# Designing a nanobody against a DUF2293 domain-containing protein

The target is a DUF2293 domain-containing protein from Lentisphaerota, possibly shown as a single domain of it. The binder is a nanobody of 113 residues, and both chains are numbered sequentially from their first residue.

Target: MTMKKPAATPETIAVIDRENGLWYQGKTVTPPAGWKFLPSGDAALTRRVKLAGPHWVVNTFYRNKLSAIGLWAPADIIAAEKTRRKQELASPEYQKRLAASRRQRDKKQARYADEFRAAVLAFLDFAPKWSAVAERLADAVTEHAVPVGSGTVARTERISIEERAEAAVIAWMRHQTSNYDKMSVAHISGERRRVRHEINLESRFVLKEYRRGWDVDQRSCPLAKALRRFDREKDRQSD

Starting nanobody: QVQLQESGGGLVQPGGSLRLSCAASGTKYLSNAVGWYRQAPGKERELVASIFRFFGTNYAESVEGRFTISRDNVKNTLYLQMNSLKPEDTAMYYCRDYFSESWGQGTQVTVSS

Co-folded model of the target and the binder:
Amino acid sequence: MTMKKPAATPETIAVIDRENGLWYQGKTVTPPAGWKFLPSGDAALTRRVKLAGPHWVVNTFYRNKLSAIGLWAPADIIAAEKTRRKQELASPEYQKRLAASRRQRDKKQARYADEFRAAVLAFLDFAPKWSAVAERLADAVTEHAVPVGSGTVARTERISIEERAEAAVIAWMRHQTSNYDKMSVAHISGERRRVRHEINLESRFVLKEYRRGWDVDQRSCPLAKALRRFDREKDRQSD
Amino acid sequence: QVQLQESGGGLVQPGGSLRLSCAASGTKYLSNAVGWYRQAPGKERELVASIFRFFGTNYAESVEGRFTISRDNVKNTLYLQMNSLKPEDTAMYYCRDYFSESWGQGTQVTVSS
Repeated sequence: MTMKKPAATPETIAVIDRENGLWYQGKTVTPPAGWKFLPSGDAALTRRVKLAGPHWVVNTFYRNKLSAIGLWAPADIIAAEKTRRKQELASPEYQKRLAASRRQRDKKQARYADEFRAAVLAFLDFAPKWSAVAERLADAVTEHAVPVGSGTVARTERISIEERAEAAVIAWMRHQTSNYDKMSVAHISGERRRVRHEINLESRFVLKEYRRGWDVDQRSCPLAKALRRFDREKDRQSD
Repeated sequence: QVQLQESGGGLVQPGGSLRLSCAASGTKYLSNAVGWYRQAPGKERELVASIFRFFGTNYAESVEGRFTISRDNVKNTLYLQMNSLKPEDTAMYYCRDYFSESWGQGTQVTVSS
């Protein structure tokens, strides 16, 4: 038990917010006179206030995790940085940078979507007579797995793009053509892996018909039905 | 190797009915993914009907409402009930087990007045 305390509280510390006050090294502390609380929410503003002078980072426990909820810092520093931030956000130069950053991120995601789509088409390997069906399926799978412009983070590259494409096609077909997601856990709890494997094999059997180049009735085929259903659901959601 | 044997074909008048059967031989069983195909002279083999455990039952548009695919797991037999037969249904009919990639030898169906 180390109860001895330094003679003075440092100007920049981290404190814990509790019901009975702010705590530092086992004792309650009070922010210096002339300081004000800046809630978290604008990371750029928070960083600038931290860099501009002394500050106390305020943390709290929530569900056994320590989370920063804001800062105590000199009120004049907070006011000055808020004014500078407001002017910057209104500036044409900042708006151009922000737009350019968004465009670059979207461009990178679009390039990945193009590469992913090509990998899907390569995996499908449909006979030429079925190229239109292959293109539709590749579009549907890619849109689901790599949504561009949504703000969604691109998939990791831990496995090859070919493996990701294959997995995406098989998962898409499993979810679009079966009741797998609606099956009771109790009914399949001991055999969940076997059920998924068998559904995946059924998906591959359907794909093989298109690779062979045989006539496939587009009104009755499970894949063709799934594609029409997917297109209808997409149109409904876009409204 | 699963051996499949089709039976029940024959000559029938337009509007008539036939029931095709497909049995697996030996100690092997039909898988959960099975189907019927047909091949008319000069044409490629085409799907007629299929049963998937999870993707359900599927029919070619040309036979929907007239043909019924079914299976009897106790008898280890796949069936195709063909009603309202038309001359364009004339073909060699084949049984398919998707897991084993096995085909039967086929049974001829001829629809002619």

The site is mostly helical, running from V195 to R212 on the target, with T177 and P222 at its edges and loops around M183 and from W214 to C221. It mixes acidic residues (E198, E202, E209, D215, D217) with greasy ones (V195, I199, L201, F205, V206). Everything here, structures and outcomes alike, is computed; no assay has tested any of it.

Each mutant is compared with the working design, which is replaced only when a mutant is predicted to bind better. The starting nanobody is the first working design, and its model shows no settled placement on the target.

## 1. F52R

Problem: F52 sits in the binder's CDR2. The mutation swaps a large aromatic side chain for a positively charged one. Does F52R do anything to binding at all?

Solution: Yes, it is predicted to weaken it, so the working design stays as it is. Neither version settles on the target in the models, so there are no contacts to explain the result.

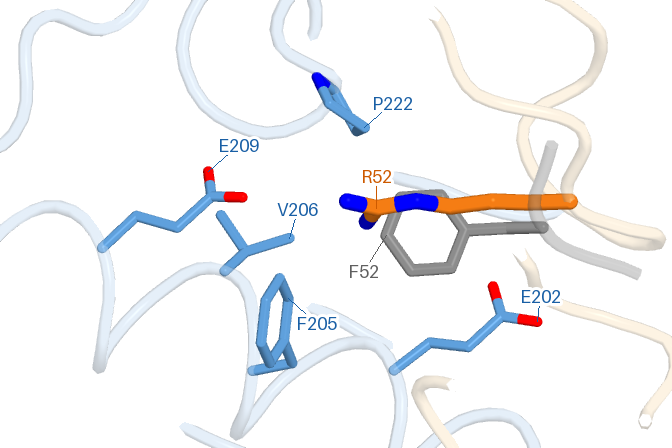
Close-up of F52R, with the old side chain gray, the new one orange and target residues E202, F205, V206, E209 and P222 blue. Here and below, any dashes link polar atoms that lie close in one sampled model; the text follows the consensus of the predictions, so the two can differ.

## 2. F99L

Problem: F99 lies in CDR3. Leucine keeps the side chain greasy but removes the aromatic ring. Label the F99L mutant as gain, loss or neutral with respect to binding.

Solution: Neutral, by prediction, and the working design is kept. Again neither model gives a reliable placement, so how leucine compares with phenylalanine at the interface stays open.

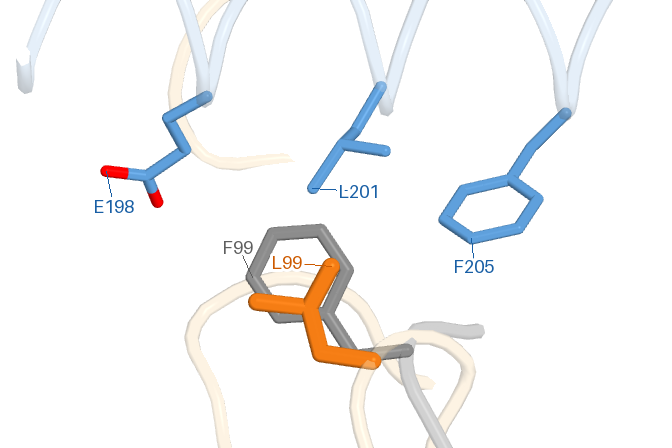
Close-up of F99L with target residues E198, L201 and F205.

## 3. F54K + F55S + Y98F

Problem: Two neighbors in CDR2 become polar or charged, while Y98 in CDR3 loses its hydroxyl. Is this triple mutant likely to be harmful to binding?

Solution: Yes, the prediction is that it is harmful, and the mutant is dropped. With no dependable contacts before or after, the loss can't be assigned to any one of the three mutations.

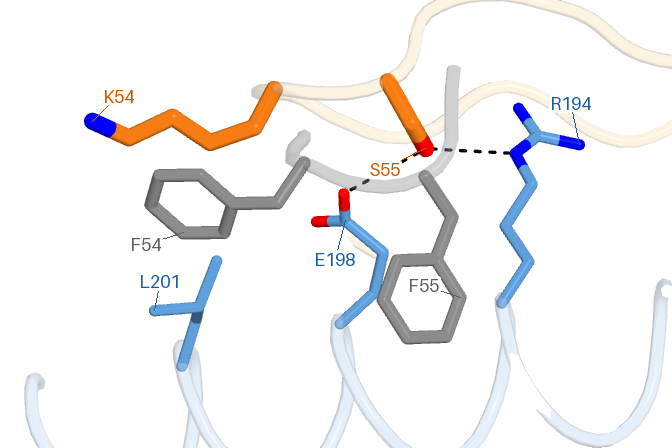
Close-up of F54K and F55S, the old binder laid onto the new pose, with target residues R194, E198 and L201.

## 4. F55L

Problem: F55 is mutated alone, from an aromatic to a smaller, branched aliphatic side chain. Estimate whether F55L improves, impairs or maintains binding.

Solution: It likely improves binding, and by a large margin, so L55 enters the working design. The model now has a settled placement: L55 lies against the target's E202 and P222, and its backbone hydrogen-bonds to E202. Leucine's smaller size may suit this spot better than phenylalanine's ring.

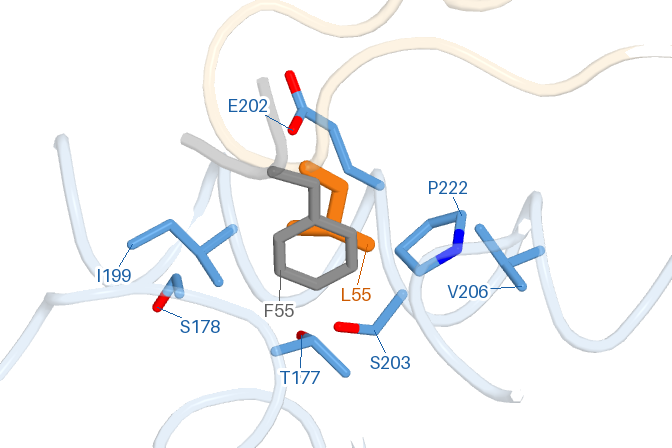
Close-up of F55L with target residues T177, S178, I199, E202, S203, V206 and P222.

## 5. F52K + N58K + Y59Q

Problem: Three CDR2 positions change together, two of them to lysine. Does this mutant reduce the binder's affinity for the target?

Solution: Yes, predicted affinity falls sharply, and the working design is unchanged. There, F52 rests on E202, F205 and V206; N58 hydrogen-bonds to E209 and touches C221 and P222; Y59 pairs backbone to backbone with D217. The mutant has no settled placement. Charged K52 is probably a poor match for greasy F205 and V206, though the three mutations are not separated.

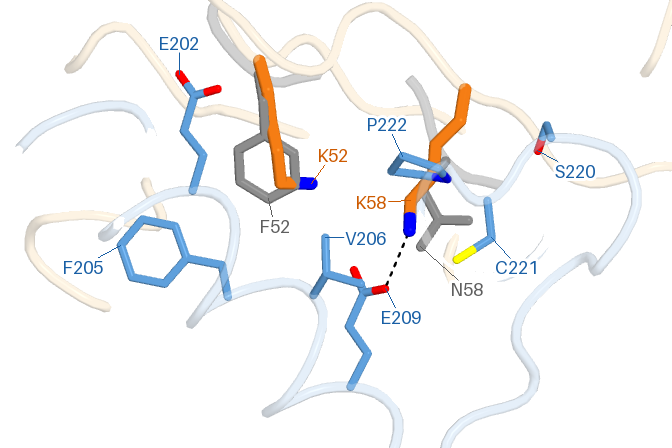
Close-up of F52K and N58K with target residues E202, F205, V206, E209, S220, C221 and P222.

## 6. L55I + T57I + Y59K

Problem: Still in CDR2, L55 changes its branching, T57 becomes greasy and Y59 becomes positively charged. Does the triple mutant do anything to binding at all?

Solution: Yes, it is predicted to strengthen it, and all three mutations are carried forward. I55 keeps the backbone bond to E202 and the contacts with E202 and P222, and adds S203. I57 makes only slight contact with S220 and P222, as T57 did, and K59 keeps the backbone pairing with D217. Elsewhere, Y98 gains a hydrogen bond to E209. These are small changes, and they don't show which mutation helps.

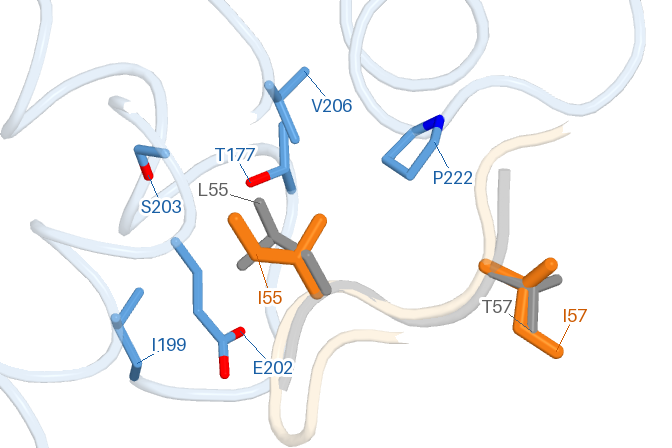
Close-up of L55I and T57I with target residues T177, I199, E202, S203, V206 and P222.

## 7. F52M + R53Y + Y98L

Problem: Two CDR2 residues and one in CDR3 change, and R53 gives up its positive charge. Label this mutant as gain, loss or neutral with respect to binding.

Solution: Loss, and a large one by prediction; the mutant is set aside. M52 holds the same contacts as F52. Y53 keeps the backbone bond to E202 but loses R53's salt bridge with E198, and L98 still touches F205 without Y98's hydrogen bond to E209. A33 and F99 also leave F205, and L47 leaves E209. Losing a positive charge beside acidic E198 is a likely contributor, not an isolated cause.

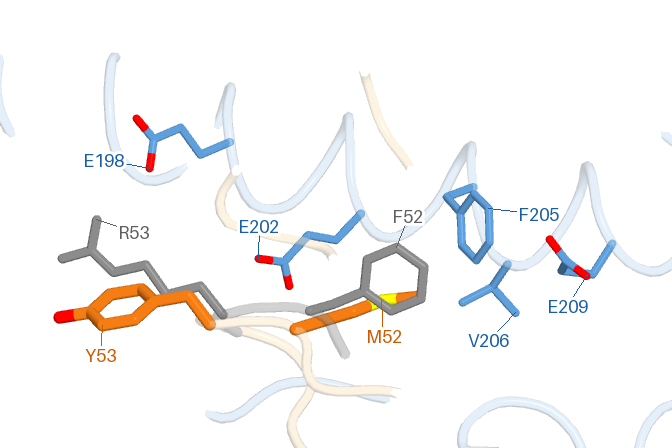
Close-up of F52M and R53Y with target residues E198, E202, F205, V206 and E209.

## 8. F54I

Problem: F54, in the middle of CDR2, is mutated alone from aromatic to aliphatic. Is F54I likely to be harmful to binding?

Solution: Yes, likely very harmful according to the prediction, so F54 stays. The phenylalanine reaches M183, V195, E198, I199 and E202. Isoleucine keeps the last three and the backbone bond to E202, but misses M183 and V195. The smaller side chain probably fills this greasy patch less well.

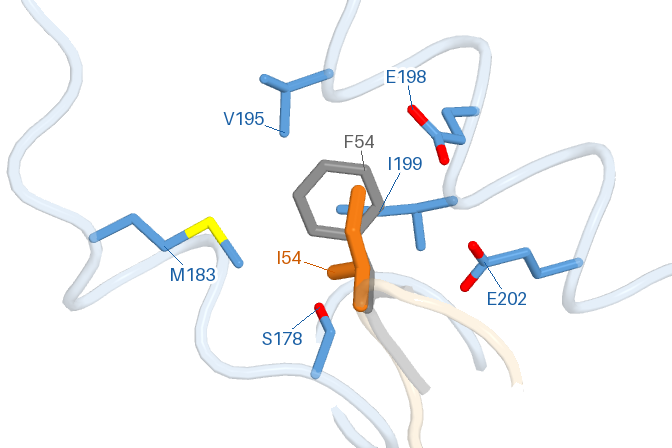
Close-up of F54I with target residues S178, M183, V195, E198, I199 and E202.

## 9. F99Y

Problem: In CDR3, F99 gains a hydroxyl and keeps its ring. Estimate whether F99Y improves, impairs or maintains binding.

Solution: It likely maintains binding, and the working design is kept. Both side chains rest on L201 and F205, which fits a neutral prediction. The only other change is that I55 trades S203 for T177.

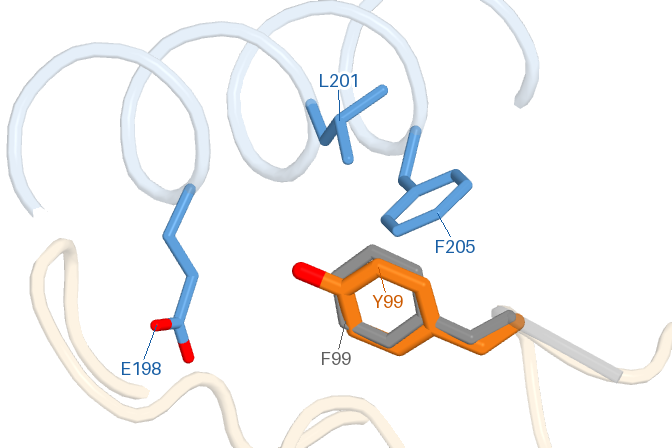
Close-up of F99Y with target residues E198, L201 and F205.

## 10. N58Q + Y98R

Problem: N58 in CDR2 gets a longer amide side chain, and Y98 in CDR3 becomes positively charged. Does this mutant reduce the binder's affinity for the target?

Solution: No, predicted affinity seems steady, and the working design stays. Both hydrogen bonds to E209 disappear. In exchange, Q58 touches V216 as well as P222, R98 reaches L201 as well as F205, and N32 gains a hydrogen bond to E202. The gains may offset the losses.

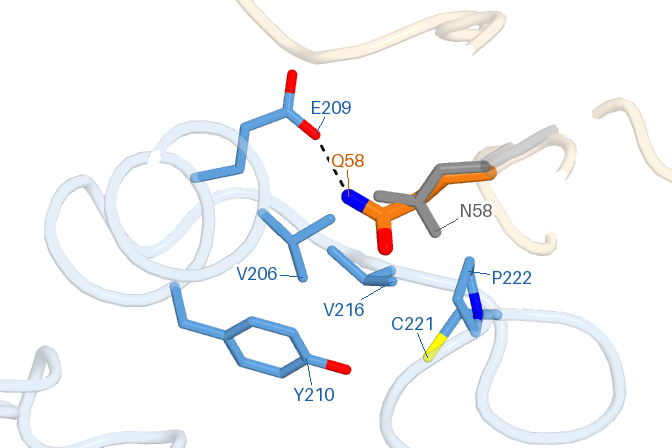
Close-up of N58Q with target residues V206, E209, Y210, V216, C221 and P222.

## 11. N58D

Problem: The same CDR2 position is now mutated alone, from a neutral amide to an acid of similar size. Does N58D do anything to binding at all?

Solution: Yes, it is predicted to weaken it, so N58 remains. Asparagine hydrogen-bonds to E209, whereas D58 puts a second negative charge near that residue, and the two probably repel. Y98 also loses its hydrogen bond to E209.

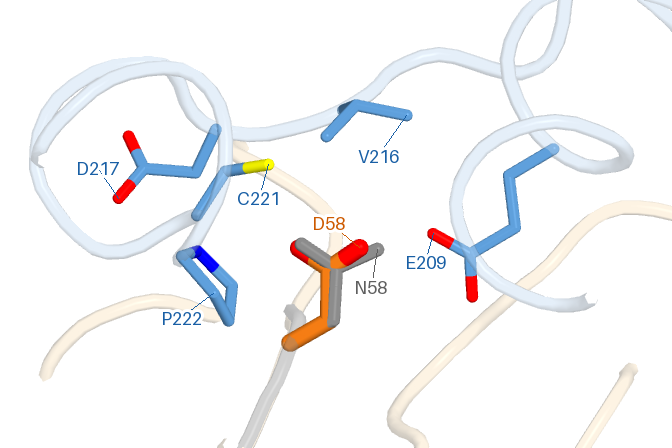
Close-up of N58D with target residues E209, V216, D217, C221 and P222.

## 12. A33S + Y98M

Problem: A33 in CDR1 gains a small hydroxyl, and Y98 in CDR3 becomes a flexible, greasy methionine. Label this mutant as gain, loss or neutral with respect to binding.

Solution: Gain, by prediction, and both mutations join the working design. S33 and M98 still rest on F205, although M98 gives up the hydrogen bond to E209. I55 adds V206, and N58 swaps P222 for V216. F99 leaves F205, and R96 now sits near the like-charged R212. The contacts are mixed and don't clearly explain the improvement.

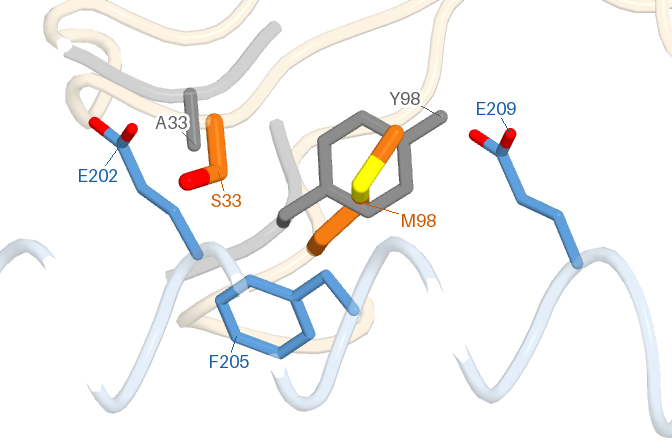
Close-up of A33S and Y98M with target residues E202, F205 and E209.

## 13. N32Y + F52Y + N58Y

Problem: One CDR1 residue and two in CDR2 all become tyrosine. Is this triple mutant likely to be harmful to binding?

Solution: Yes, likely very harmful by prediction, and the mutant is dropped. The whole binder shifts. Y52 loses F205, and Y58 exchanges N58's bond to E209 for one to the backbone of D217. S50 also loses its hydrogen bond to E209, while Y37 gains one. Three bulkier or more polar side chains may not fit the original placement, but no single one can be blamed.

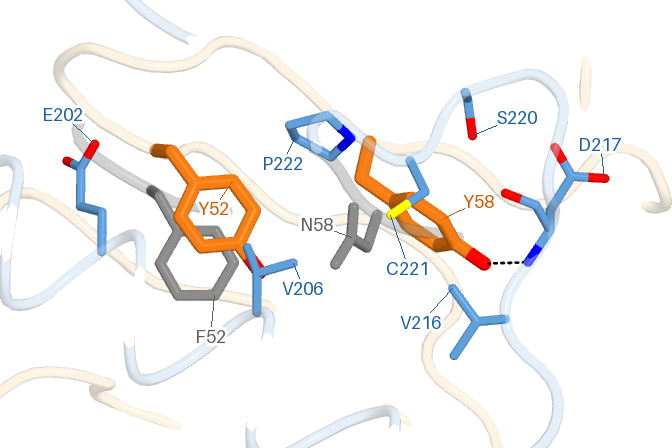
Close-up of F52Y and N58Y with target residues E202, V206, V216, D217, S220, C221 and P222.

## 14. F54V

Problem: F54 is again mutated alone, this time to a small aliphatic side chain. Estimate whether F54V improves, impairs or maintains binding.

Solution: It likely impairs binding, severely, so F54 is retained. The phenylalanine's contacts with M183, V195, E198, I199 and E202 have no counterpart, because the mutant's model does not settle. Valine is probably too small to fill the patch.

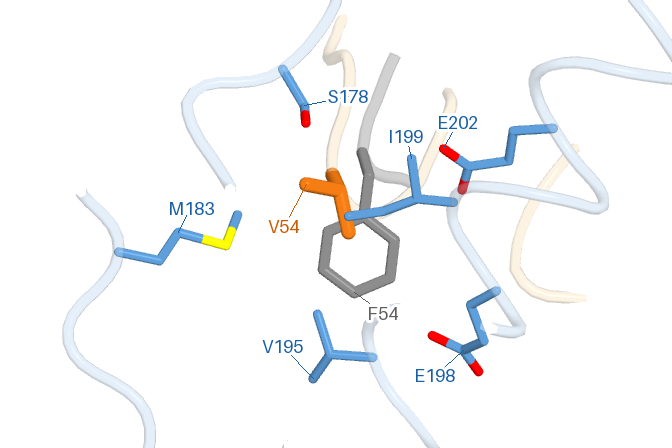
Close-up of F54V with target residues S178, M183, V195, E198, I199 and E202.

## 15. R53G + N58F + R96Q

Problem: Two CDR2 residues change, and R96 in CDR3 loses its charge. Does this mutant reduce the binder's affinity for the target?

Solution: Yes, predicted affinity drops greatly, and the working design stands. G53 keeps the backbone bond to E202 but not the salt bridge with E198. F58 touches E209, V216 and C221 without N58's hydrogen bond, and S50 loses its own bond to E209. Q96 relieves the like-charge closeness to R212, yet makes no lasting contact. The lost polar and charged links may outweigh that relief, though the mutations are not separated.

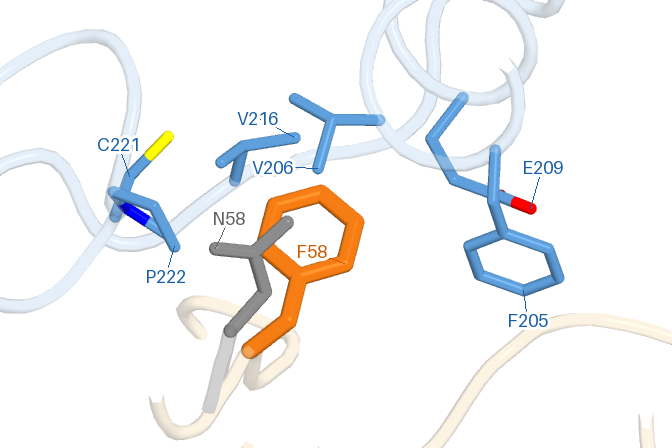
Close-up of N58F with target residues F205, V206, E209, V216, C221 and P222.

## 16. S50G

Problem: S50, at the start of CDR2, loses its side chain altogether. Does S50G do anything to binding at all?

Solution: Yes, it is predicted to weaken it greatly, so S50 stays. Serine hydrogen-bonds to E209; glycine has no side chain to do so, and the model loses its settled placement. That missing bond is the likeliest reason.

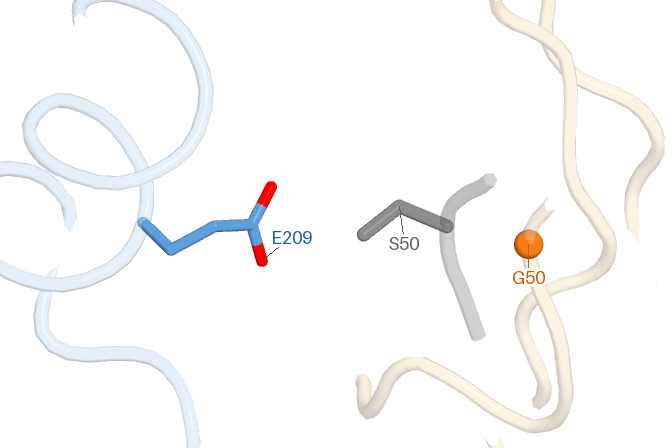
Close-up of S50G with target residue E209.

## 17. N32I + F54Y

Problem: N32 in CDR1 becomes greasy, and F54 in CDR2 gains a hydroxyl. Label this mutant as gain, loss or neutral with respect to binding.

Solution: Loss, by prediction, and neither mutation is kept. Y54 holds all of F54's contacts and adds a hydrogen bond to E198, and E101 gains a salt bridge with K208. Against that, S33 leaves F205, and I55 leaves S203 and V206. I32 rests on E198, where a greasy side chain probably suits an acidic one poorly, but the pair is never split.

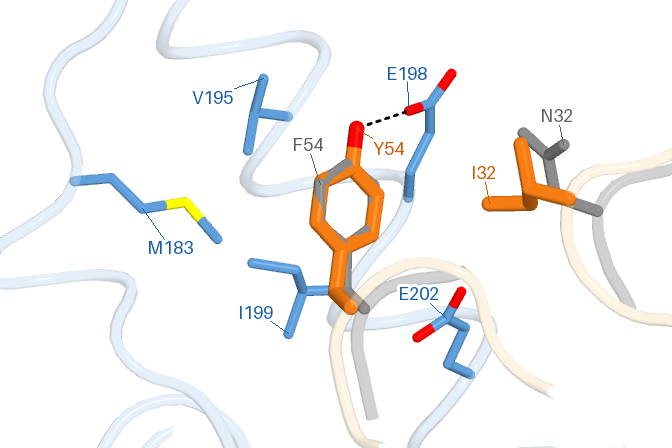
Close-up of N32I and F54Y with target residues M183, V195, E198, I199 and E202.

## The best design

The best design overall is the working design as it stands after A33S + Y98M. It is predicted to bind far better than the starting nanobody, in a placement the model holds with confidence. It carries A33S, F55I, T57I, Y59K and Y98M.

Final nanobody: QVQLQESGGGLVQPGGSLRLSCAASGTKYLSNSVGWYRQAPGKERELVASIFRFIGINKAESVEGRFTISRDNVKNTLYLQMNSLKPEDTAMYYCRDMFSESWGQGTQVTVSS

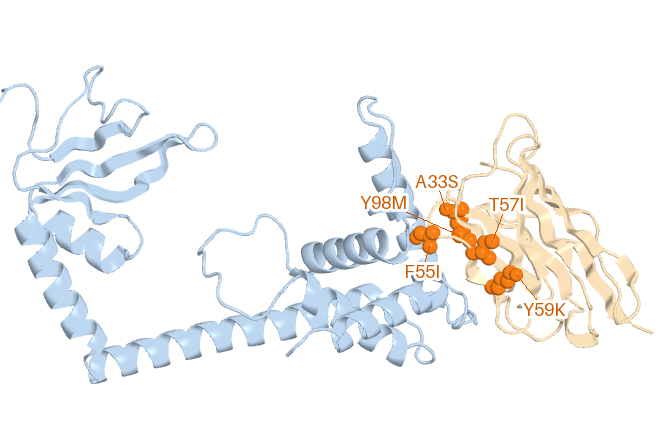
The whole final complex, target pale blue and binder pale orange, with the side chains that differ from the start as orange spheres.

## What this target wants from a binder

The predictions favor a CDR2 that carries most of the interface. Position 54 wants phenylalanine, whose ring covers M183, V195 and I199; isoleucine and valine, each tried alone, cost a great deal. Position 55 favors a mid-sized aliphatic: leucine alone brings a large gain over phenylalanine, and isoleucine serves in the final design. Position 52 is best left as phenylalanine, against F205 and V206, since every mutant that changes it does worse, though only arginine was tried alone.

The acidic residues call for polar or positive partners. S50 should keep its hydrogen bond to E209. R53 appears valuable for its salt bridge with E198, although it was only ever replaced alongside other residues. At position 58, asparagine is the safest choice: glutamine is tolerated in one pair, while aspartate, beside E209, is harmful alone.

CDR3 looks more forgiving. Position 99 accepts leucine or tyrosine with little predicted change, though leucine was tried only before the binder had a settled placement. Position 98 does not seem to need its hydrogen bond to E209, since methionine sits in the best design. Above all, the predictions advise against adding negative charge near E209, shrinking F54 or removing the side chain of S50.